# Side-chain replacements in a minibinder against NusB

The target is the transcription antitermination protein NusB from Acetobacterium.

Target sequence: MSRKKEREYALKGIFQLDFHPEPGDFTESIAFFLEDNELDLKYGKTLIDNTEAHLAEIDSILDDYLKVTWKIDRIPKVEKSVLRLAICELKYMDEKVPFEVVINEAIELTKKFGDEDGKNYVNGILNKIVKDELNECP

Starting binder sequence: SDKDIEKAYSEAMELASEAKKAGIKKSELKALFKKIKKIAFSYIDNKGGAQMLFEVLKKGVYKRIFVDNQ

Computed backbone of the complex, before any changes:
Amino acid sequence: MSRKKEREYALKGIFQLDFHPEPGDFTESIAFFLEDNELDLKYGKTLIDNTEAHLAEIDSILDDYLKVTWKIDRIPKVEKSVLRLAICELKYMDEKVPFEVVINEAIELTKKFGDEDGKNYVNGILNKIVKDELNECP
Amino acid sequence: SDKDIEKAYSEAMELASEAKKAGIKKSELKALFKKIKKIAFSYIDNKGGAQMLFEVLKKGVYKRIFVDNQ
Repeated sequence: MSRKKEREYALKGIFQLDFHPEPGDFTESIAFFLEDNELDLKYGKTLIDNTEAHLAEIDSILDDYLKVTWKIDRIPKVEKSVLRLAICELKYMDEKVPFEVVINEAIELTKKFGDEDGKNYVNGILNKIVKDELNECP
Repeated sequence: SDKDIEKAYSEAMELASEAKKAGIKKSELKALFKKIKKIAFSYIDNKGGAQMLFEVLKKGVYKRIFVDNQ
């Protein structure tokens, strides 16, 4: 299974977070969903698991960039899920994926599943996060 | 434009609860899922996103009717 397809499956799992905010309900719903589609999704399952484990931190980062920098207090749930996935891949994975790949794949997911305008602020937000991290390197 | 898709989930679960109360059988799910698909496609304009929402709603509805015992 390609990493691109694993990110698509992870997006579908992360998208369910907006419908099942309670622990346990989220895990059961995702497991049910994945059993219908694919048995070997190790990278995609890690993305989902790490996004869930760090969801409060990821959403805090996202809120900061949306509300303070962009003056946006609500975005479509698809684009929100893409941003959650991308922030997880940038900050909360043991495997280091180049940030250019993470951003490009997030834009591709937004083009496939989101609104036409969504890719612009997805791109802007992720580039700002990366730029801030580079400026804070020791 | 985006709509509040939490309402889409609530609408789907109301239909699931009504169908469960009425004793829906697995052979009758096709008509129910057509209604669920209309809900999903009314909330998201992008076809890929709407299909993704539909799959989420469909699994939630199935779970409510046939898996949950409460």

All structures and outcomes here are computed predictions, plausible but not verified by measurement.

## The binder's helices 1 and 3

Does Y9V/K59A undermine what the starting design already does well against the target? No, it is predicted to keep pace, and the starting design remains the incumbent. In helix 1, valine keeps the tyrosine's contact with target F19 but loses H20. In helix 3, alanine still touches target F33 but gives up the hydrogen bond to its backbone, the packing against F32 and the salt bridge to D36. The lost interactions seem to contribute little in this pose.

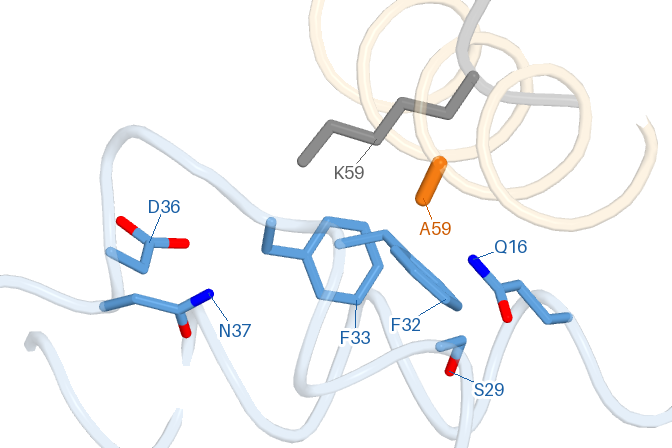
K59A is shown near target Q16, F32, F33 and D36, with the old side chain gray, the new one orange and target residues blue. These views use one predicted model apiece and draw its polar contacts as dashes; the text goes by what most predictions agree on, which may be fewer bonds.

Does E6R/G49D reduce the binder's affinity for the target? No, it raises the predicted affinity greatly, and this candidate becomes the incumbent. The pose shifts. In helix 3, the glycine's backbone hydrogen bond to target F113 gives way to an aspartate that rests against target P76 and K77 and bonds to the backbone of K77 and V78. A carboxylate is a natural partner for exposed backbone NH groups where a helix begins. In helix 1, position 6 trades a salt bridge with target K77 for a bond to the backbone of target D18, while binder D2 takes over the pairing with K77. This comparison cannot divide the credit between the replacements.

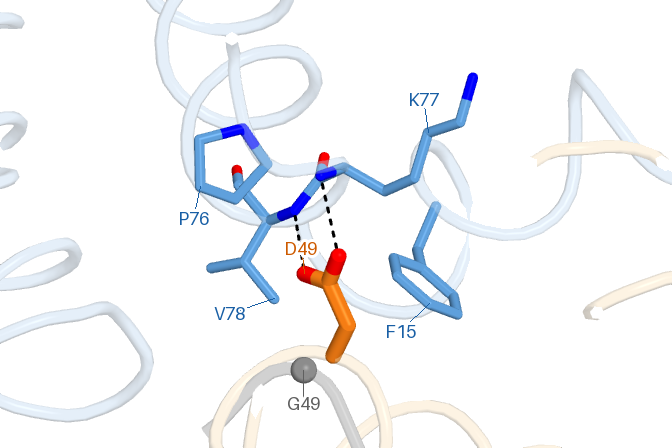
G49D is shown beside target F15, P76, K77 and V78, with the old binder laid onto the new pose.

What consequence does D2G/L53K have for binding? Predicted binding becomes much weaker, and the incumbent stays. The candidate cannot be placed reliably on the target, so only the old contacts offer clues. Glycine removes the side chain that links helix 1 to target K77, and lysine puts a charge where a helix 3 leucine lies against target F15 and F19. Either could be responsible.

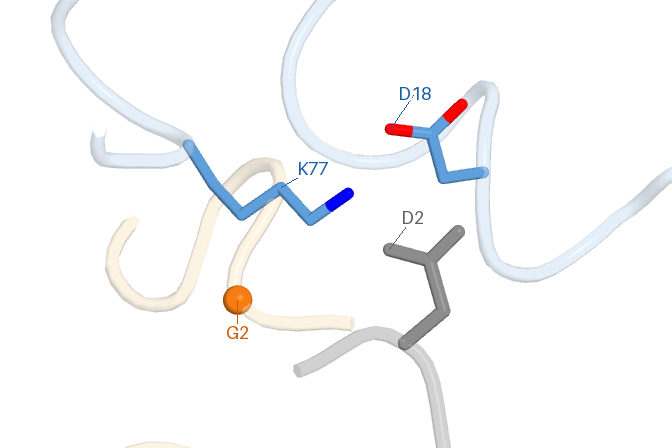
D2G is shown near target D18 and K77, with the candidate laid onto the earlier design's pose.

Should K7E/K63Y be considered a downgrade from the incumbent? No, it is modelled as essentially a lateral move and is not carried forward. Neither residue at position 7 of helix 1 holds a lasting contact with the target. In helix 3, tyrosine reaches target E28 and F32 where the lysine has no stable partner, but the added packing brings no evident benefit.

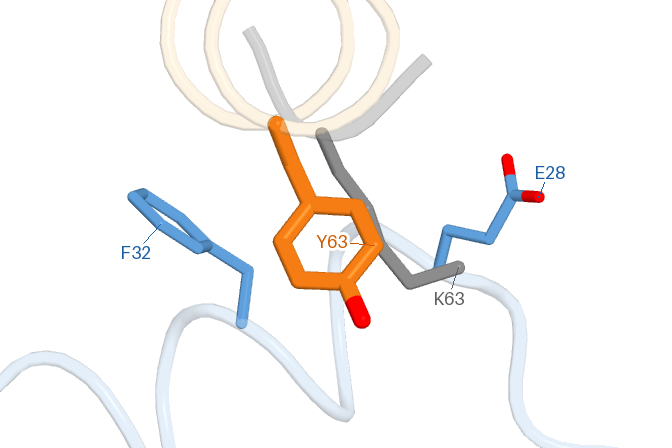
K63Y is shown beside target E28 and F32.

Does D49L undermine what the incumbent does well? Yes, the predicted damage is severe, and the aspartate stays. Leucine touches target V78, but its side chain cannot hydrogen-bond to the backbone of K77 and V78. The pose shifts, and binder D2 loses its salt bridge to target K77. This lone replacement shows that D49 matters, probably because hydrophobic contact cannot substitute for its polar anchoring.

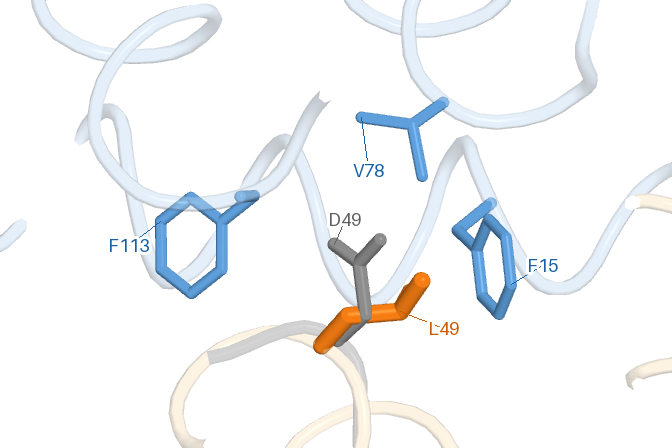
D49L is shown near target F15, V78 and F113, with the old binder laid onto the new pose.

## Along the binder's helix 3

Does G60R lower affinity for the target? No, the computed affinity rises, and the candidate becomes the incumbent. Glycine makes no lasting contact here, whereas arginine reaches across to hydrogen-bond with target Q16 and S29, including the S29 backbone, and lies against P21. A long hydrogen-bond donor appears to suit this polar patch, and replacing glycine may also steady the helix.

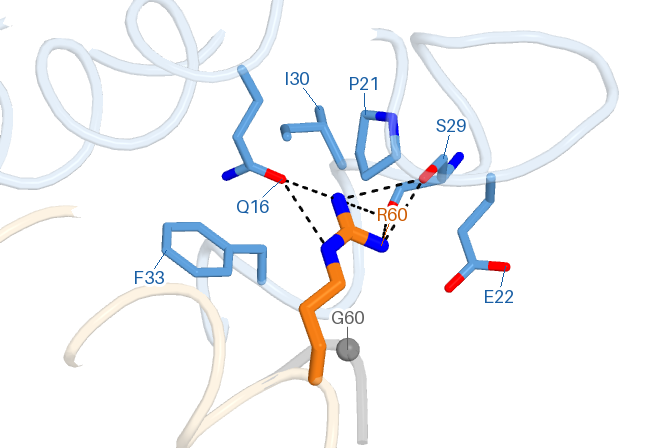
G60R is shown among target Q16, P21, E22, S29, I30 and F33.

What does Y9A/R60P/K63F do to binding? Binding is predicted to weaken, so the incumbent is unchanged. Alanine in helix 1 loses the tyrosine's packing against target F19 and P21 and its hydrogen bonds to E22 and the P21 backbone. Proline forfeits the arginine's contacts and may distort helix 3. Phenylalanine touches target F32, as the lysine already does. Positions 9 and 60 are the likelier causes, though their effects cannot be separated.

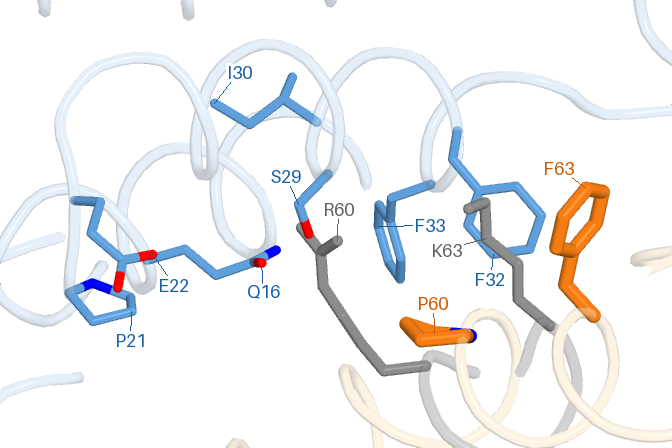
R60P and K63F are shown near target Q16, P21, S29, F32 and F33.

We would like to know whether D49I is a downgrade. It is, by a wide predicted margin, and it is set aside. No trustworthy bound arrangement emerges, so there are no new contacts to read. Like leucine, isoleucine has no side-chain acceptor for the backbone of target K77 and V78, which plausibly accounts for their similar outcomes.

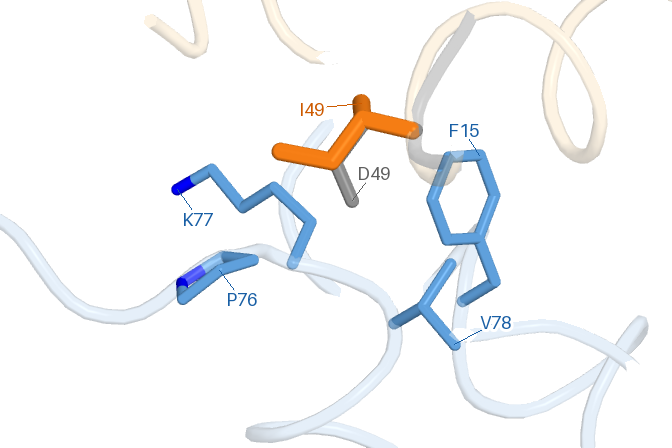
D49I is shown near target F15, P76, K77 and V78, with the candidate laid onto the earlier design's pose.

Does V56E/R64K erode the incumbent's strengths? Yes, the predicted loss is large, and neither replacement is kept. Valine lies against target Q16 and F33. Glutamate gains a hydrogen bond to Q16 and touches target K12, but leaves F33. Farther along the binder's helix, lysine fails to maintain the arginine's salt bridge with target E22. Partly burying a charge at position 56, losing that bridge, or both could explain the drop.

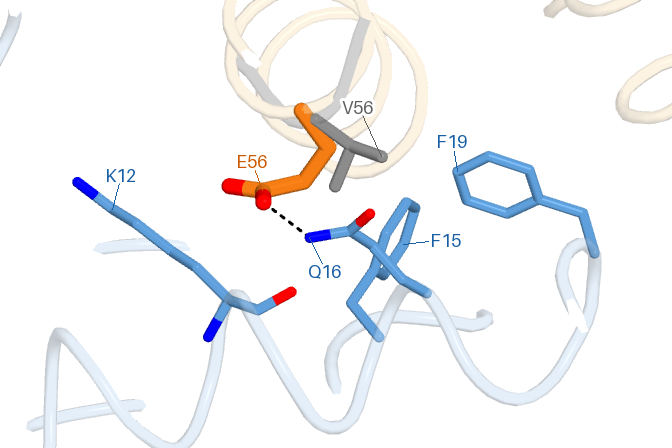
V56E is shown near target K12, F15, Q16 and F19, with the old binder laid onto the new pose.

## Around the target's phenylalanines

Does I5V/M13H reduce affinity? Yes, the expected affinity falls, and the incumbent stands. Both positions lie in helix 1. Valine touches target F19 and K77 just as isoleucine does, and histidine loses only the methionine's glancing contact with target E22. The contacts do not readily explain the result, although a smaller side chain at position 5 might fit less snugly.

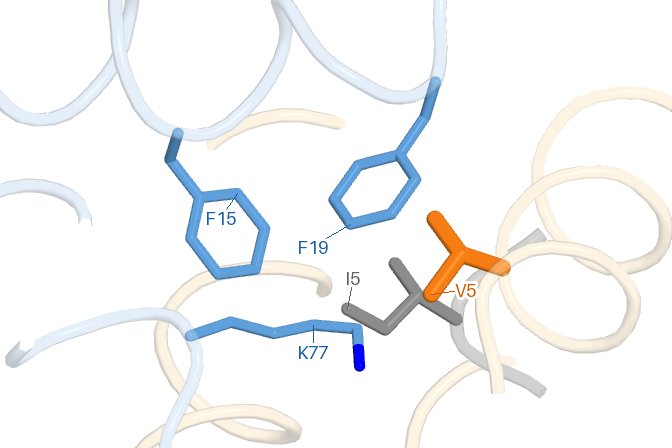
I5V is shown beside target F15, F19 and K77.

How does R6K affect binding? Modelled binding is essentially unchanged, and the incumbent keeps its arginine. Lysine preserves the positive charge and the packing against target F19 but drops the hydrogen bond to the backbone of target D18. That bond from helix 1 therefore appears dispensable.

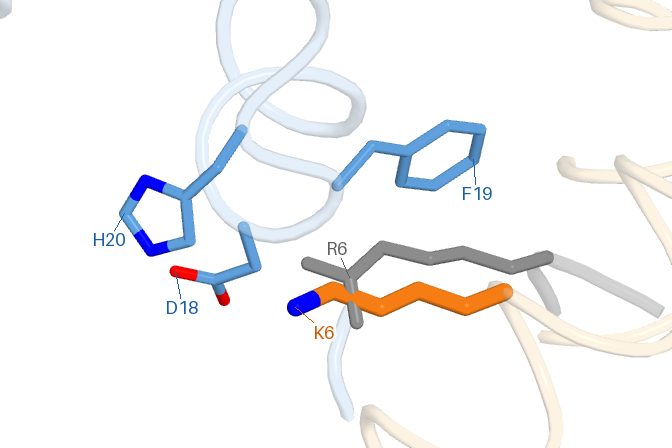
R6K is shown beside target D18, F19 and H20.

Should D2K/I5Q/K59I count as a downgrade? No, it is a predicted upgrade and becomes the incumbent. In helix 1, lysine gives up the salt bridge to target K77 but turns a like-charge encounter with target D18 into a packing contact, while glutamine retains the contacts with target F19 and K77. In helix 3, isoleucine exchanges a hydrogen bond to the backbone of target F33 for a seat among F26, S29, I30 and F33, a largely hydrophobic patch.

Helix 2 also joins in, with binder K26 forming a salt bridge to target E35 and the binder's own F33 meeting target F33, although binder R60 loses a hydrogen bond to target S29. Reduced repulsion and broader packing are both plausible causes, but neither is tested alone.

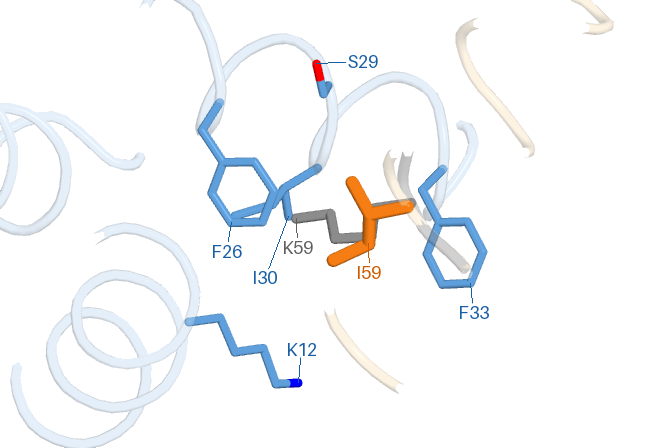
K59I is shown among target K12, F26, S29, I30 and F33, with the old binder laid onto the new pose.

Does Q5Y/L53W/V56M undermine the incumbent's fit? Yes, the prediction is far poorer, and the candidate is dropped. Tyrosine adds target F15 to the contacts of position 5, tryptophan adds target Q16 to those of position 53, and methionine keeps the valine's partners, target K12 and Q16. Yet binder K2 and R6 lose their hold on target D18, and binder Y9 loses its hydrogen bond to target H20. The combined bulk may push helix 1 away from this target loop.

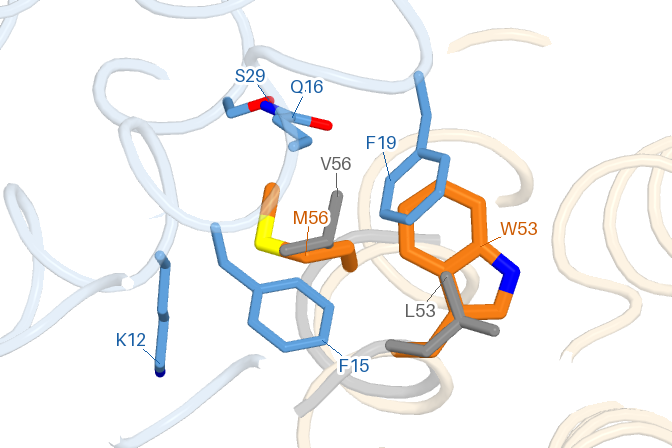
L53W and V56M are shown near target K12, F15, Q16, F19 and S29.

## The first turns of the binder's helix 3

Does D49Y cost the binder affinity? Yes, predicted affinity declines, and the aspartate is retained. Tyrosine lies against target F15 and K77 but makes no hydrogen bond to the backbone of K77 or V78. Elsewhere, binder Y62 loses its bond to target E35. Aromatic packing may offer partial compensation, since the setback is milder than those of leucine and isoleucine against earlier incumbents.

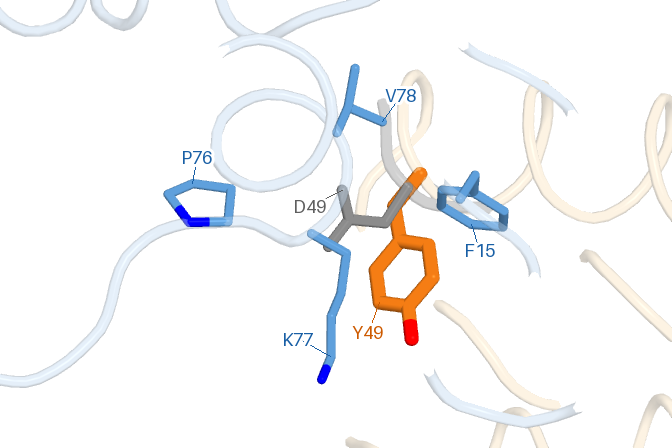
D49Y is shown beside target F15, P76, K77 and V78.

What consequence does E55D have for binding? Essentially none is predicted, and the incumbent keeps its glutamate. Either acidic side chain rests against target K12, so this contact seems to tolerate a shorter residue of the same charge.

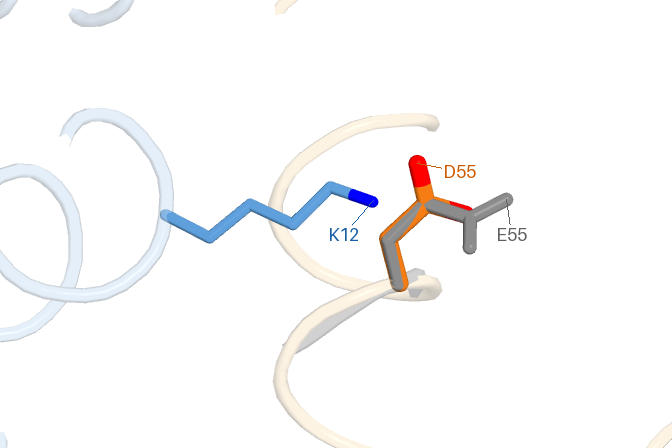
E55D is shown beside target K12.

Is D49N/E55K a step down from the incumbent? Yes, it is a computed downgrade and is not adopted. Asparagine preserves the hydrogen bonds to the backbone of target K77 and V78 and removes the like charge near E79, but loses contact with P76. Lysine touches target F113 and brings a positive charge alongside target K12. A neutral amide may anchor less firmly than a carboxylate, or the lysines may repel each other, and this candidate cannot distinguish the two.

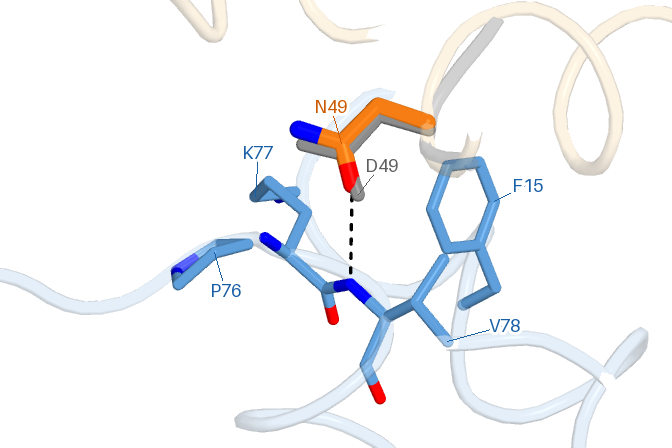
D49N is shown beside target F15, P76, K77 and V78.

## The interface as a whole

The best design overall carries D2K/I5Q/E6R/G49D/K59I/G60R. It is predicted to bind far better than the starting design, with a confidently modelled interface.

Final binder sequence: SKKDQRKAYSEAMELASEAKKAGIKKSELKALFKKIKKIAFSYIDNKGDAQMLFEVLKIRVYKRIFVDNQ

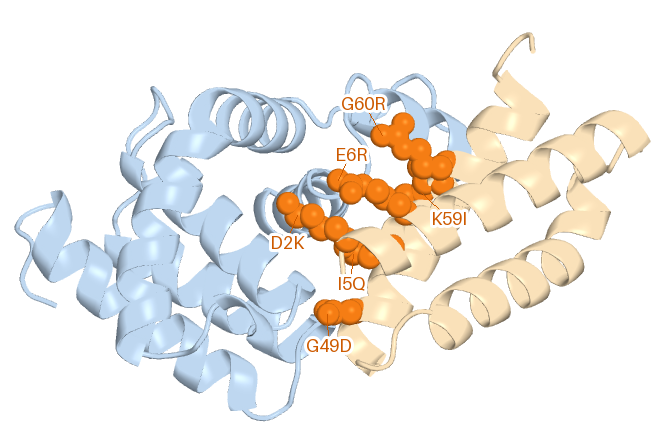
The final complex is shown with the target pale blue, the binder pale orange and the side chains that differ from the start as orange spheres.

The predictions most clearly favor aspartate at binder position 49, bonded to the backbone of target K77 and V78, and arginine at position 60, reaching target Q16. Single replacements support both choices. Between them, binder M52, L53 and V56 cover the target surface around K12, F15, Q16 and F19. Moderately sized hydrophobic residues appear suitable there, although M52 is never varied and the others change only in combination.

The predictions also favor, as a group, lysine at binder position 2 beside target D18, glutamine at 5 against target F19 and K77, and isoleucine at 59 among target F26, I30 and F33. There is more freedom at binder position 6, which accepts arginine or lysine, and at 55, which accepts either acid.

They argue against hydrophobic or aromatic side chains at binder position 49. On the less direct evidence of combined replacements, they also discourage a charge at 53 or 56, proline at 60, and enlarging 5, 53 and 56 together.